Engineer: The target is a DUF4351 domain-containing protein from Fimbriiglobus ruber: MEMTESQVVNEWISRGEARGRLVGRRQSLLRLLTKRFSGAVPDEVVRFINEQESPEVLDHWFDAAVEVYTFPQFLAVLKM

The starting antibody Fv, numbered sequentially along each chain, is: VH: QVQLQQSGPELVRPGASVKMSCKASGYTFTTLFMHWVKQRPGQALEWIGMIDRRSGRETLNQKFRGKATLNVDKSSNTAYMQLSSLTSEDSAVYYCARNKRPRLYWGQGTTLTVSS VL: DIQMTQSPASLSASVGETVTITCRASENIYNKLTWYQQKQGKSPQLLVYNADTLEEGVPSRFSGSGSGTQFSLKINSLQPEDFGGYFCQHHYELPLTFGGGTKLEVK

Co-folded model of the target and the binder:
């Protein structure tokens, strides 16, 4: 079944918007961690966050990053 | 505005278990962790632990391992604490609290009396 | 675990007096200390967080100070509603721990 040109363009816009929301969530989380824990996030943690494809999981990790008291407590939420 | 409504007083016998609840109301935005605290007269308050209300993962104070079990029902926005193998040392007021970092916002407390 | 040592355990004072309650942490907690008021039969109410920041709506006669391991709560010119319980709590790491409390009674 062949998609119309309009359907193809709408699909590409939708994928771009979904990717943008993931990138935004990842960037916001990493920025929060840097501000709260006074330093660079370890490269392993950066990769772990950037490999996460679920917006819901990234939101959960963000809420945890707001509420935890220490960086090890945050890592426990990530199951690292 | 979020309010924490805890279940009513409990009178139970030694050796039994009890389950108490803490319902959050107000905005659908809720804090992630729910904390539990024990208060006995003449003693410092004790942090029992907390539960991640999305994952259901508990983090317990080592002193309460084997005594307390924390759970959450996301559909009713209610956290639960079960205390097992009750003794007179478990007679206390138990609070739930939300983490409004750096500070806690407390429920009204549940009084537990363990009596022969 | 970080131990919180609070003193005095009880205190008698008259309306209009100024009182000071202290907490000592067993290790450096920087400014991560919170003070609560608790009236008998009621849940704790926040007074001060981050050692010296007054919670919104708390009268200015309350003040917190200190850092590191030594902290104080001062109540200037006591009012009748200030009598009751007070305790500190650190918010530096888990487990959260609390001071033993101070019962402030009218003389």
């Amino acid at each position: 079944m062949e998609m119309t040109e309009s359907q193809v363009v709408n699909e590409w816009i939708s994928r771009g918007e979904a990717r943008g929301r993931l990138v935004g969530r990842r960037q916001s989380l990493l920025r929060l961690l840097t501000k709260r824990f006074s330093g660079a996030v370890p490269d392993e943690v950066v990769r772990f966050i950037n490999e996460q494809e679920s917006p819901e999981v990234l939101d959960h990790w963000f809420d945890a990053a707001v509420e935890v008291y220490t960086f090890p407590q945050f890592l426990a939420v990530l199951k690292m | 505005q979020v309010q924490l409504q805890q279940s009513g007083p409990e009178l139970v016998r030694p050796g039994a278990s009890v389950k108490m609840s803490c319902k959050a109301s107000g905005y659908t935005f809720t804090t992630l962790f729910m904390h539990w605290v024990k208060q006995r007269p003449g003693q410092a308050l004790e942090w029992i632990g907390m539960i991640d209300r999305r994952s259901g993962r508990e983090t317990l104070n080592q002193k309460f391992r084997g005594k307390a079990t924390l759970n959450v029902d996301k559909s009713s926005n209610t956290a639960y604490m079960q205390l097992s193998s009750l003794t007179s040392e478990d007679s206390a007021v138990y609070y739930c609290a939300r983490n409004k970092r750096p500070r806690l916002y407390w429920g009204q407390g549940t009084t537990l009396t363990v009596s022969s | 675990d970080i131990q919180m040592t609070q003193s005095p355990a009880s205190l008698s004072a008259s309306v209009g007096e100024t009182v000071t309650i202290t907490c000592r942490a067993s290790e450096n907690i920087y400014n991560k200390l919170t003070w609560y008021q608790q009236k008998q039969g009621k849940s704790p109410q926040l007074l001060v967080y981050n050692a010296d920041t007054l919670e919104e709506g708390v009268p200015s006669r309350f003040s917190g100070s200190g850092s590191g391991t030594q902290f104080s709560l001062k109540i200037n010119s006591l009012q009748p509603e200030d009598f009751g319980g007070y305790f500190c709590q650190h918010h530096y790491e888990l487990p959260l721990t609390f001071g033993g409390g101070t019962k402030l009674e009218v003389k």

Analyst: None of these binders has been made or tested, so every structure and binding effect is a prediction.

Engineer: Does heavy R101->F, in CDR-H3, leave binding unchanged?

Analyst: No, predicted binding goes up. The arginine hydrogen-bonds to target V66's backbone but sits near another positive charge, target R36. Phenylalanine packs against target R36, V66, E67 and Y69 without that repulsion, which probably outweighs losing this bond and heavy N99's bond to the E67 backbone. This candidate becomes the template.

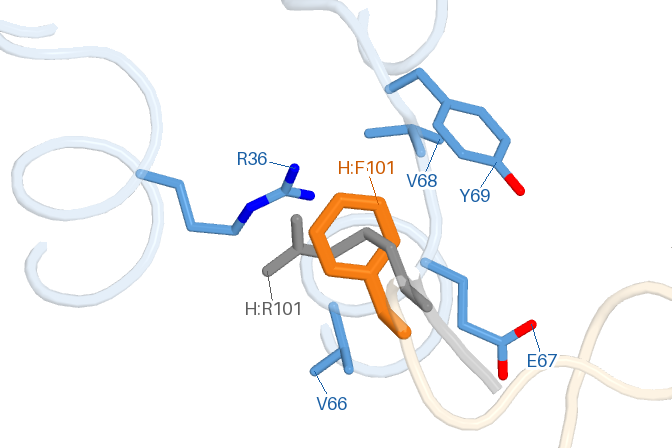
Heavy R101->F beside target R36, V66, E67 and Y69, with the old side chain gray, the new orange and the target blue. The close-ups each come from a single predicted structure, whose polar contacts are dashed; a bond that most other predictions lack is treated as absent in the text.

Engineer: Would heavy N99->Q with heavy P102->R, both in CDR-H3, strengthen the grip?

Analyst: Yes, the modelled grip strengthens. Glutamine keeps asparagine's hydrogen bond to target Y69 and adds bonds to target E67's side chain and backbone. Proline had no steady contact, whereas arginine bonds to target V66 and E67 and packs on Y69, despite lying near R36. Heavy F101 gains a backbone bond to E67 as heavy L32 and F33 lose theirs. Neither substitution can take sole credit, and both join the template.

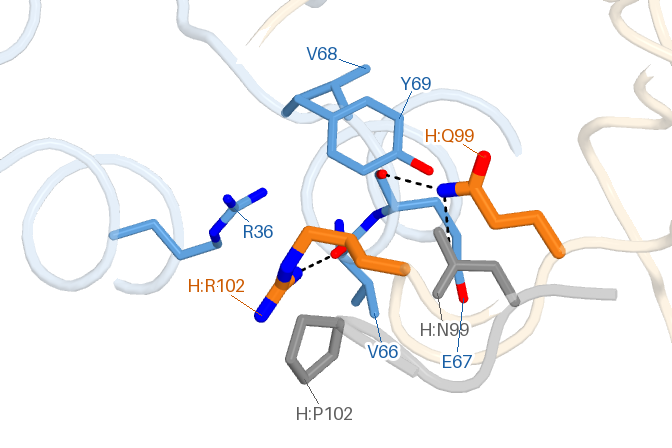
Heavy N99->Q and P102->R with target R36, V66, E67 and Y69.

Engineer: What would you anticipate from heavy L104->M, further along CDR-H3?

Analyst: A steep predicted decline. Leucine only grazes target Y69, and methionine makes no lasting contact. The pose shifts and heavy Q99 stops packing on target E67, so leucine may support the loop's shape.

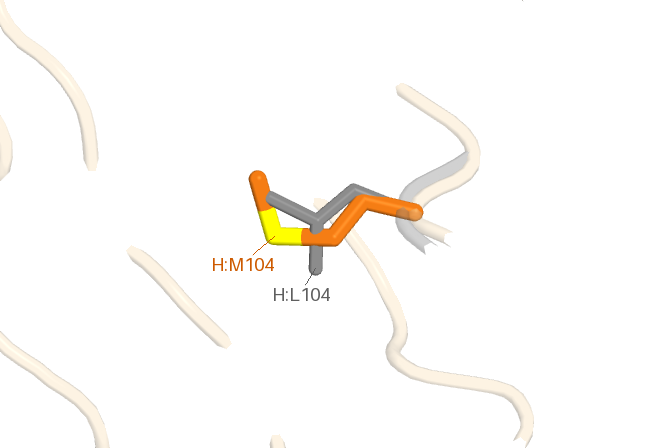
Heavy L104->M, with the old binder laid onto the new pose and no target residue close enough to draw.

Engineer: Is binding diminished with heavy R57->H in CDR-H2 plus heavy R102->A?

Analyst: Yes, greatly, in the prediction. R57 packs on target A76 and bonds to its backbone, while histidine holds nothing steadily. Alanine loses R102's bonds to target V66 and E67 and meets target V8 in a different pose. Either loss could be responsible.

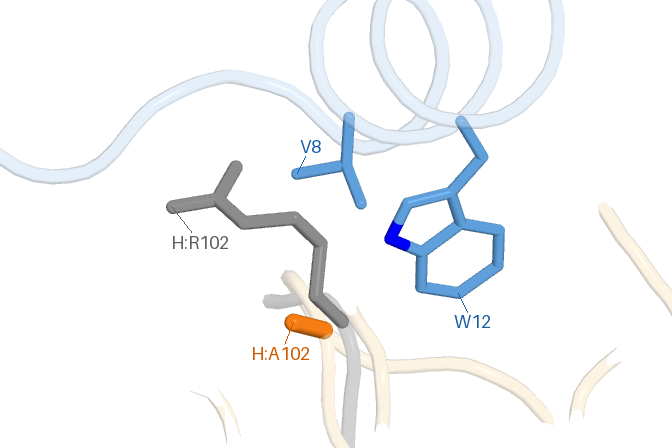
Heavy R102->A near target V8 and W12, with the old binder laid onto the new pose.

Engineer: Which way does affinity move with heavy R57->S and heavy R102->I?

Analyst: Computed affinity moves sharply downward. Serine loses target A76, and isoleucine lands on target V8, again in another pose. Both pairs remove long hydrogen-bond donors, which may matter, though neither separates the two positions.

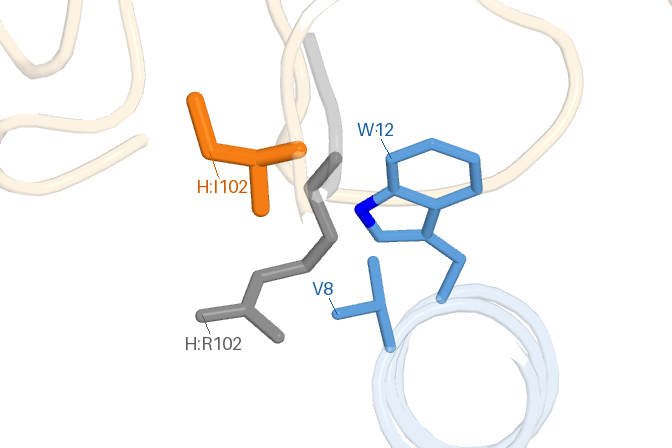
Heavy R102->I near target V8 and W12, with the old binder laid onto the new pose.

Engineer: Does heavy F33->I, in CDR-H1, leave binding as it is?

Analyst: No, predicted binding falls a long way. Phenylalanine rests against target E67 and V68, and with isoleucine no reliable pose emerges. A smaller, branched side chain may be unable to replace the flat ring.

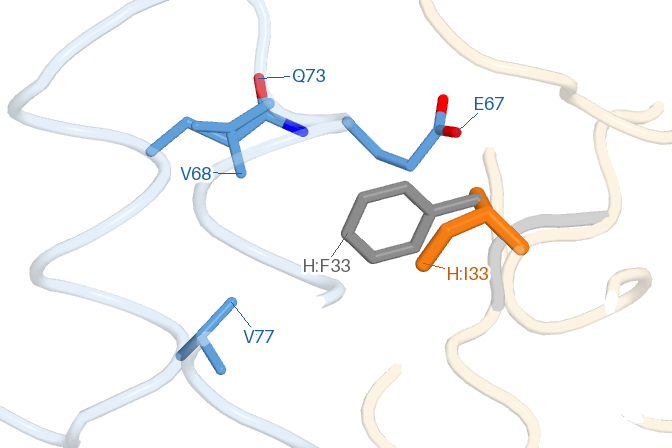
Heavy F33->I laid onto the template's pose, with target E67, V68, Q73 and V77.

Engineer: Would heavy H35->F in CDR-H1, with light L96->W in CDR-L3, tighten the hold?

Analyst: No, the modelled hold weakens greatly. Histidine brushes target Y69 and leucine packs against it, but in a shifted pose both replacements lie by target Q73. Heavy Q99 loses hydrogen bonds to target E67 and Y69, suggesting that the added bulk displaces this patch.

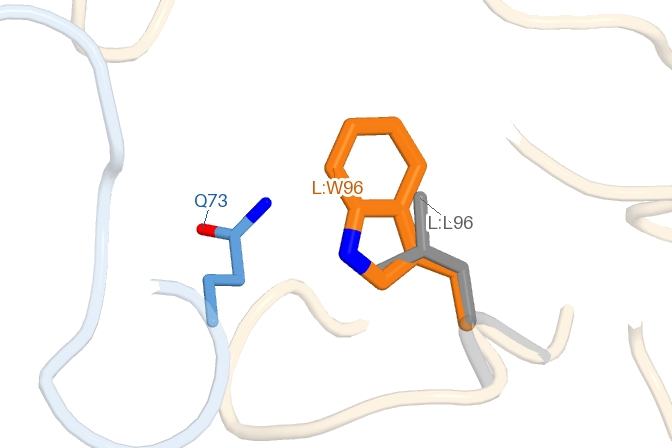
Light L96->W by target Q73, with the old binder laid onto the new pose.

Engineer: What do you expect from heavy Q99->K together with light L94->G in CDR-L3?

Analyst: A large drop in predicted binding. Lysine keeps the bond to target E67's backbone, but loses glutamine's bonds to the E67 side chain and Y69, and brings positive charge near target R36. Glycine gives up leucine's packing on target Y69 and Q73. Either substitution could hurt.

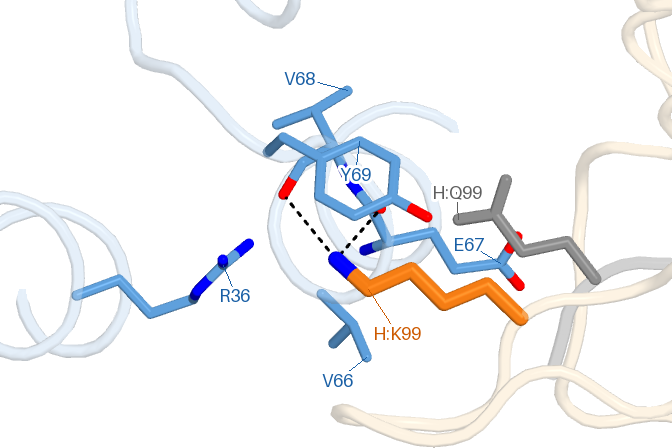
Heavy Q99->K with target R36, V66, E67 and Y69.

Engineer: Is binding reduced by heavy R54->S, in CDR-H2?

Analyst: Yes, computed binding is much reduced. Arginine forms a salt bridge with target D63 and packs on target H60, while the short, neutral serine does neither. Heavy L32 also loses both residues, and heavy D52 loses its bond to H60, so R54 appears to anchor this edge.

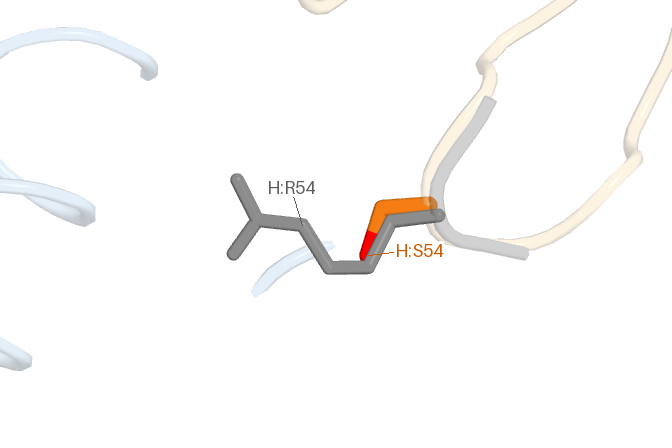
Heavy R54->S, with the old binder laid onto the new pose and no target residue within drawing range.

Engineer: Where does affinity go with heavy F33->L plus heavy K100->G in CDR-H3?

Analyst: Far downward, by prediction. The ring against target E67 and V68 is removed, along with a lysine that only skims E67. No dependable pose remains, and this pair cannot show which substitution is responsible.

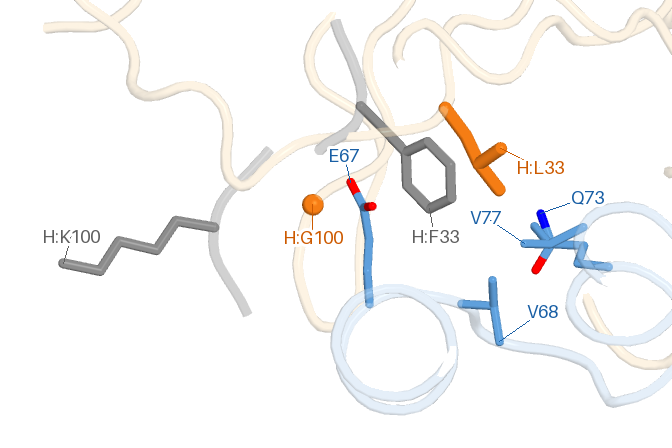
Heavy F33->L and K100->G with target E67, V68, Q73 and V77.

Engineer: Does heavy F33->L alone leave binding unchanged?

Analyst: No, predicted binding drops steeply, again without a trustworthy pose, so this substitution suffices without the glycine. Since both leucine and isoleucine fall short, the surface at target E67 and V68 seems to need the ring's size or shape as well as hydrophobicity.

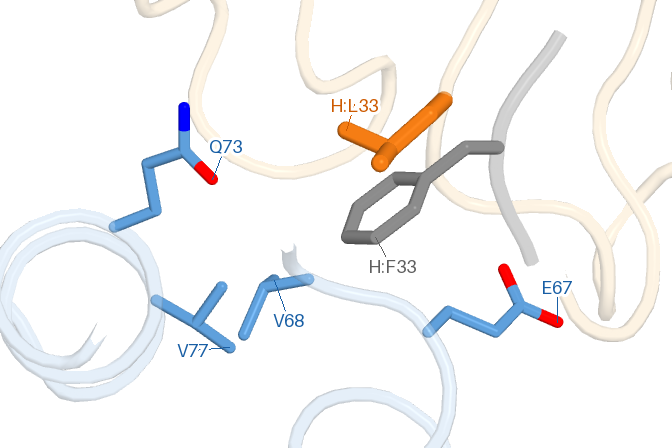
Heavy F33->L with target E67, V68, Q73 and V77.

Engineer: Would light L96->W on its own strengthen the grip?

Analyst: No, the expected grip is much weaker. Tryptophan retains leucine's contact with target Y69 and adds Q73. However, heavy Q99 trades bonds to target E67 and Y69 for one to Q73, and heavy R102 loses its backbone bond to E67. The larger side chain probably disturbs CDR-H3's fit.

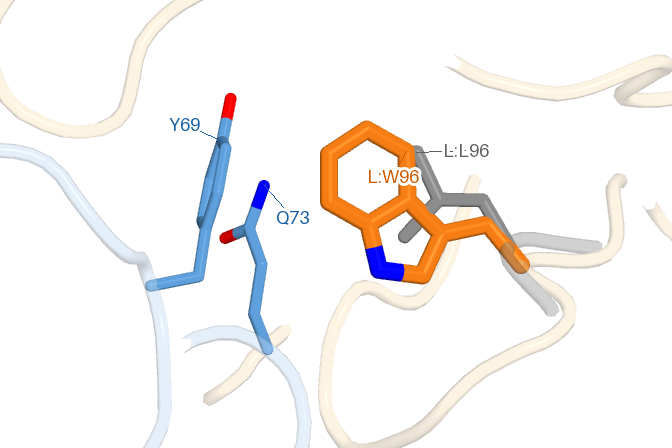
Light L96->W by target Y69 and Q73, with the old binder laid onto the new pose.

Engineer: What would you anticipate from heavy S55->T, in CDR-H2?

Analyst: A large decline in modelled binding. Serine lightly touches target H60, and threonine lightly touches target A76. Such faint contacts don't explain the result.

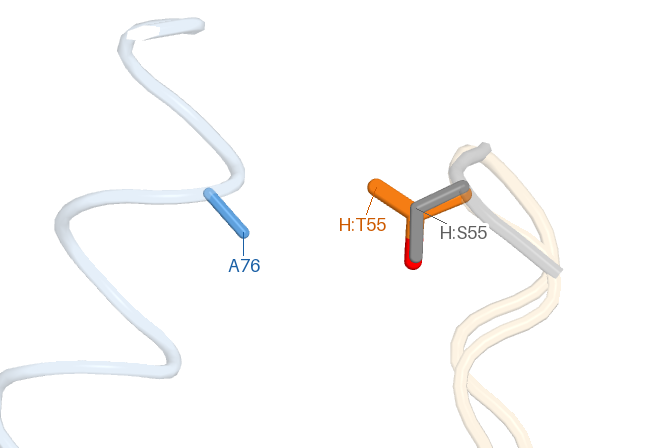
Heavy S55->T near target A76, with the old binder laid onto the new pose.

Engineer: Is binding diminished with heavy L32->Y, in CDR-H1?

Analyst: Yes, severely, according to the prediction. Leucine fits against target H60, D63 and A64 on a helix face, whereas tyrosine yields no credible pose. Its long, rigid ring may not fit there.

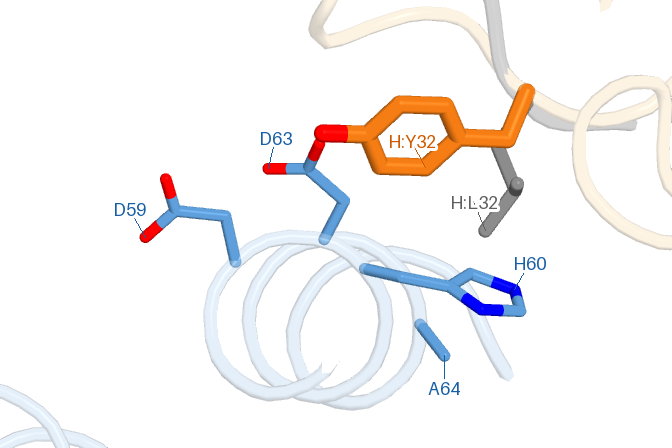
Heavy L32->Y laid onto the template's pose, with target D59, H60, D63 and A64.

Engineer: Which direction does affinity take with heavy R54->Q?

Analyst: Predicted affinity heads steeply downward. Glutamine hydrogen-bonds to target H60 but cannot replace the salt bridge to target D63. Heavy L32 and D52 lose the same contacts as with serine, suggesting that this position needs arginine's charge and reach.

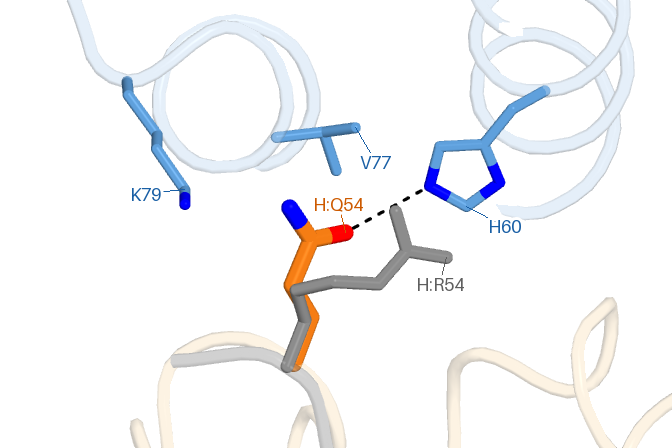
Heavy R54->Q with target H60, V77 and K79, the old binder laid onto the new pose.

Engineer: Do heavy F101->L and heavy R102->Q together leave binding unchanged?

Analyst: No, computed binding falls greatly. The original pair grips target V66 and E67. In a different pose, leucine contacts target T4 and E5, while glutamine grazes target V8 and W12. Every candidate replacing R102 changes pose, hinting that it holds the loop on its site, though each carries a second substitution.

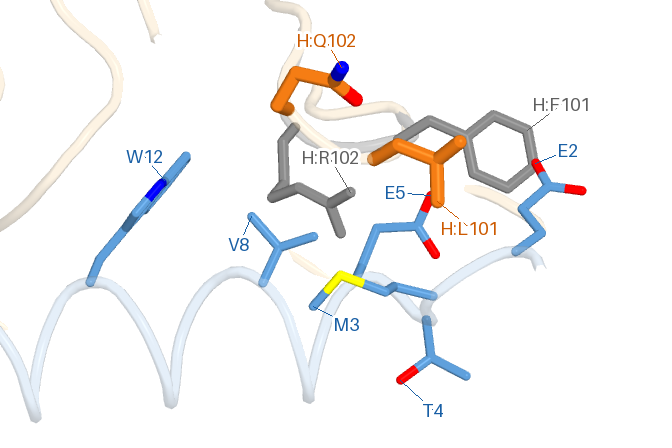
Heavy F101->L and R102->Q near target T4, E5, V8 and W12, with the old binder laid onto the new pose.

Engineer: Which design is best overall?

Analyst: The template carrying heavy N99->Q, R101->F and P102->R. It is predicted to bind far better than the start, with a confidently modelled interface: VH: QVQLQQSGPELVRPGASVKMSCKASGYTFTTLFMHWVKQRPGQALEWIGMIDRRSGRETLNQKFRGKATLNVDKSSNTAYMQLSSLTSEDSAVYYCARQKFRRLYWGQGTTLTVSS VL: DIQMTQSPASLSASVGETVTITCRASENIYNKLTWYQQKQGKSPQLLVYNADTLEEGVPSRFSGSGSGTQFSLKINSLQPEDFGGYFCQHHYELPLTFGGGTKLEVK

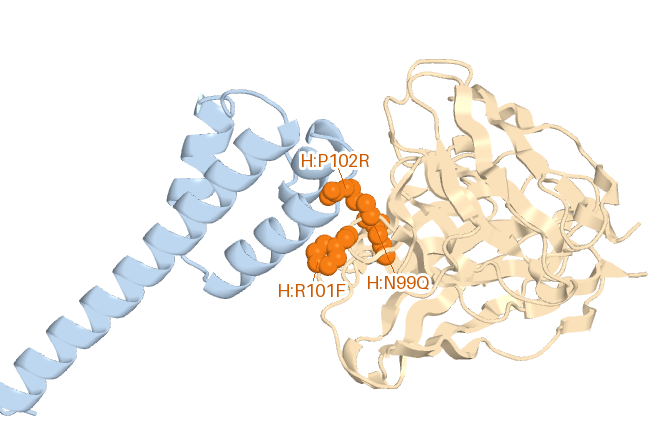
The final complex, with the target pale blue, the binder pale orange and the changed side chains as orange spheres.

Engineer: What does this target want from a binder?

Analyst: The predictions favor hydrogen bonding and packing around target V66 to Y69, supplied by glutamine at heavy 99, phenylalanine at heavy 101 and arginine at heavy 102. They also favor an aromatic ring at heavy 33, leucine at heavy 32 against the target helix, and arginine at heavy 54 for target D63. Heavy R57 at target A76 and light L94 at target Y69 look worth keeping, though neither is changed alone.

They disfavor extra bulk at heavy 32 or light 96, aliphatic replacements at heavy 33 and neutral ones at heavy 54. Positive charge near target R36 seems tolerable when other contacts compensate. Even heavy S55 and L104, which hardly meet the target, are sensitive to conservative substitutions.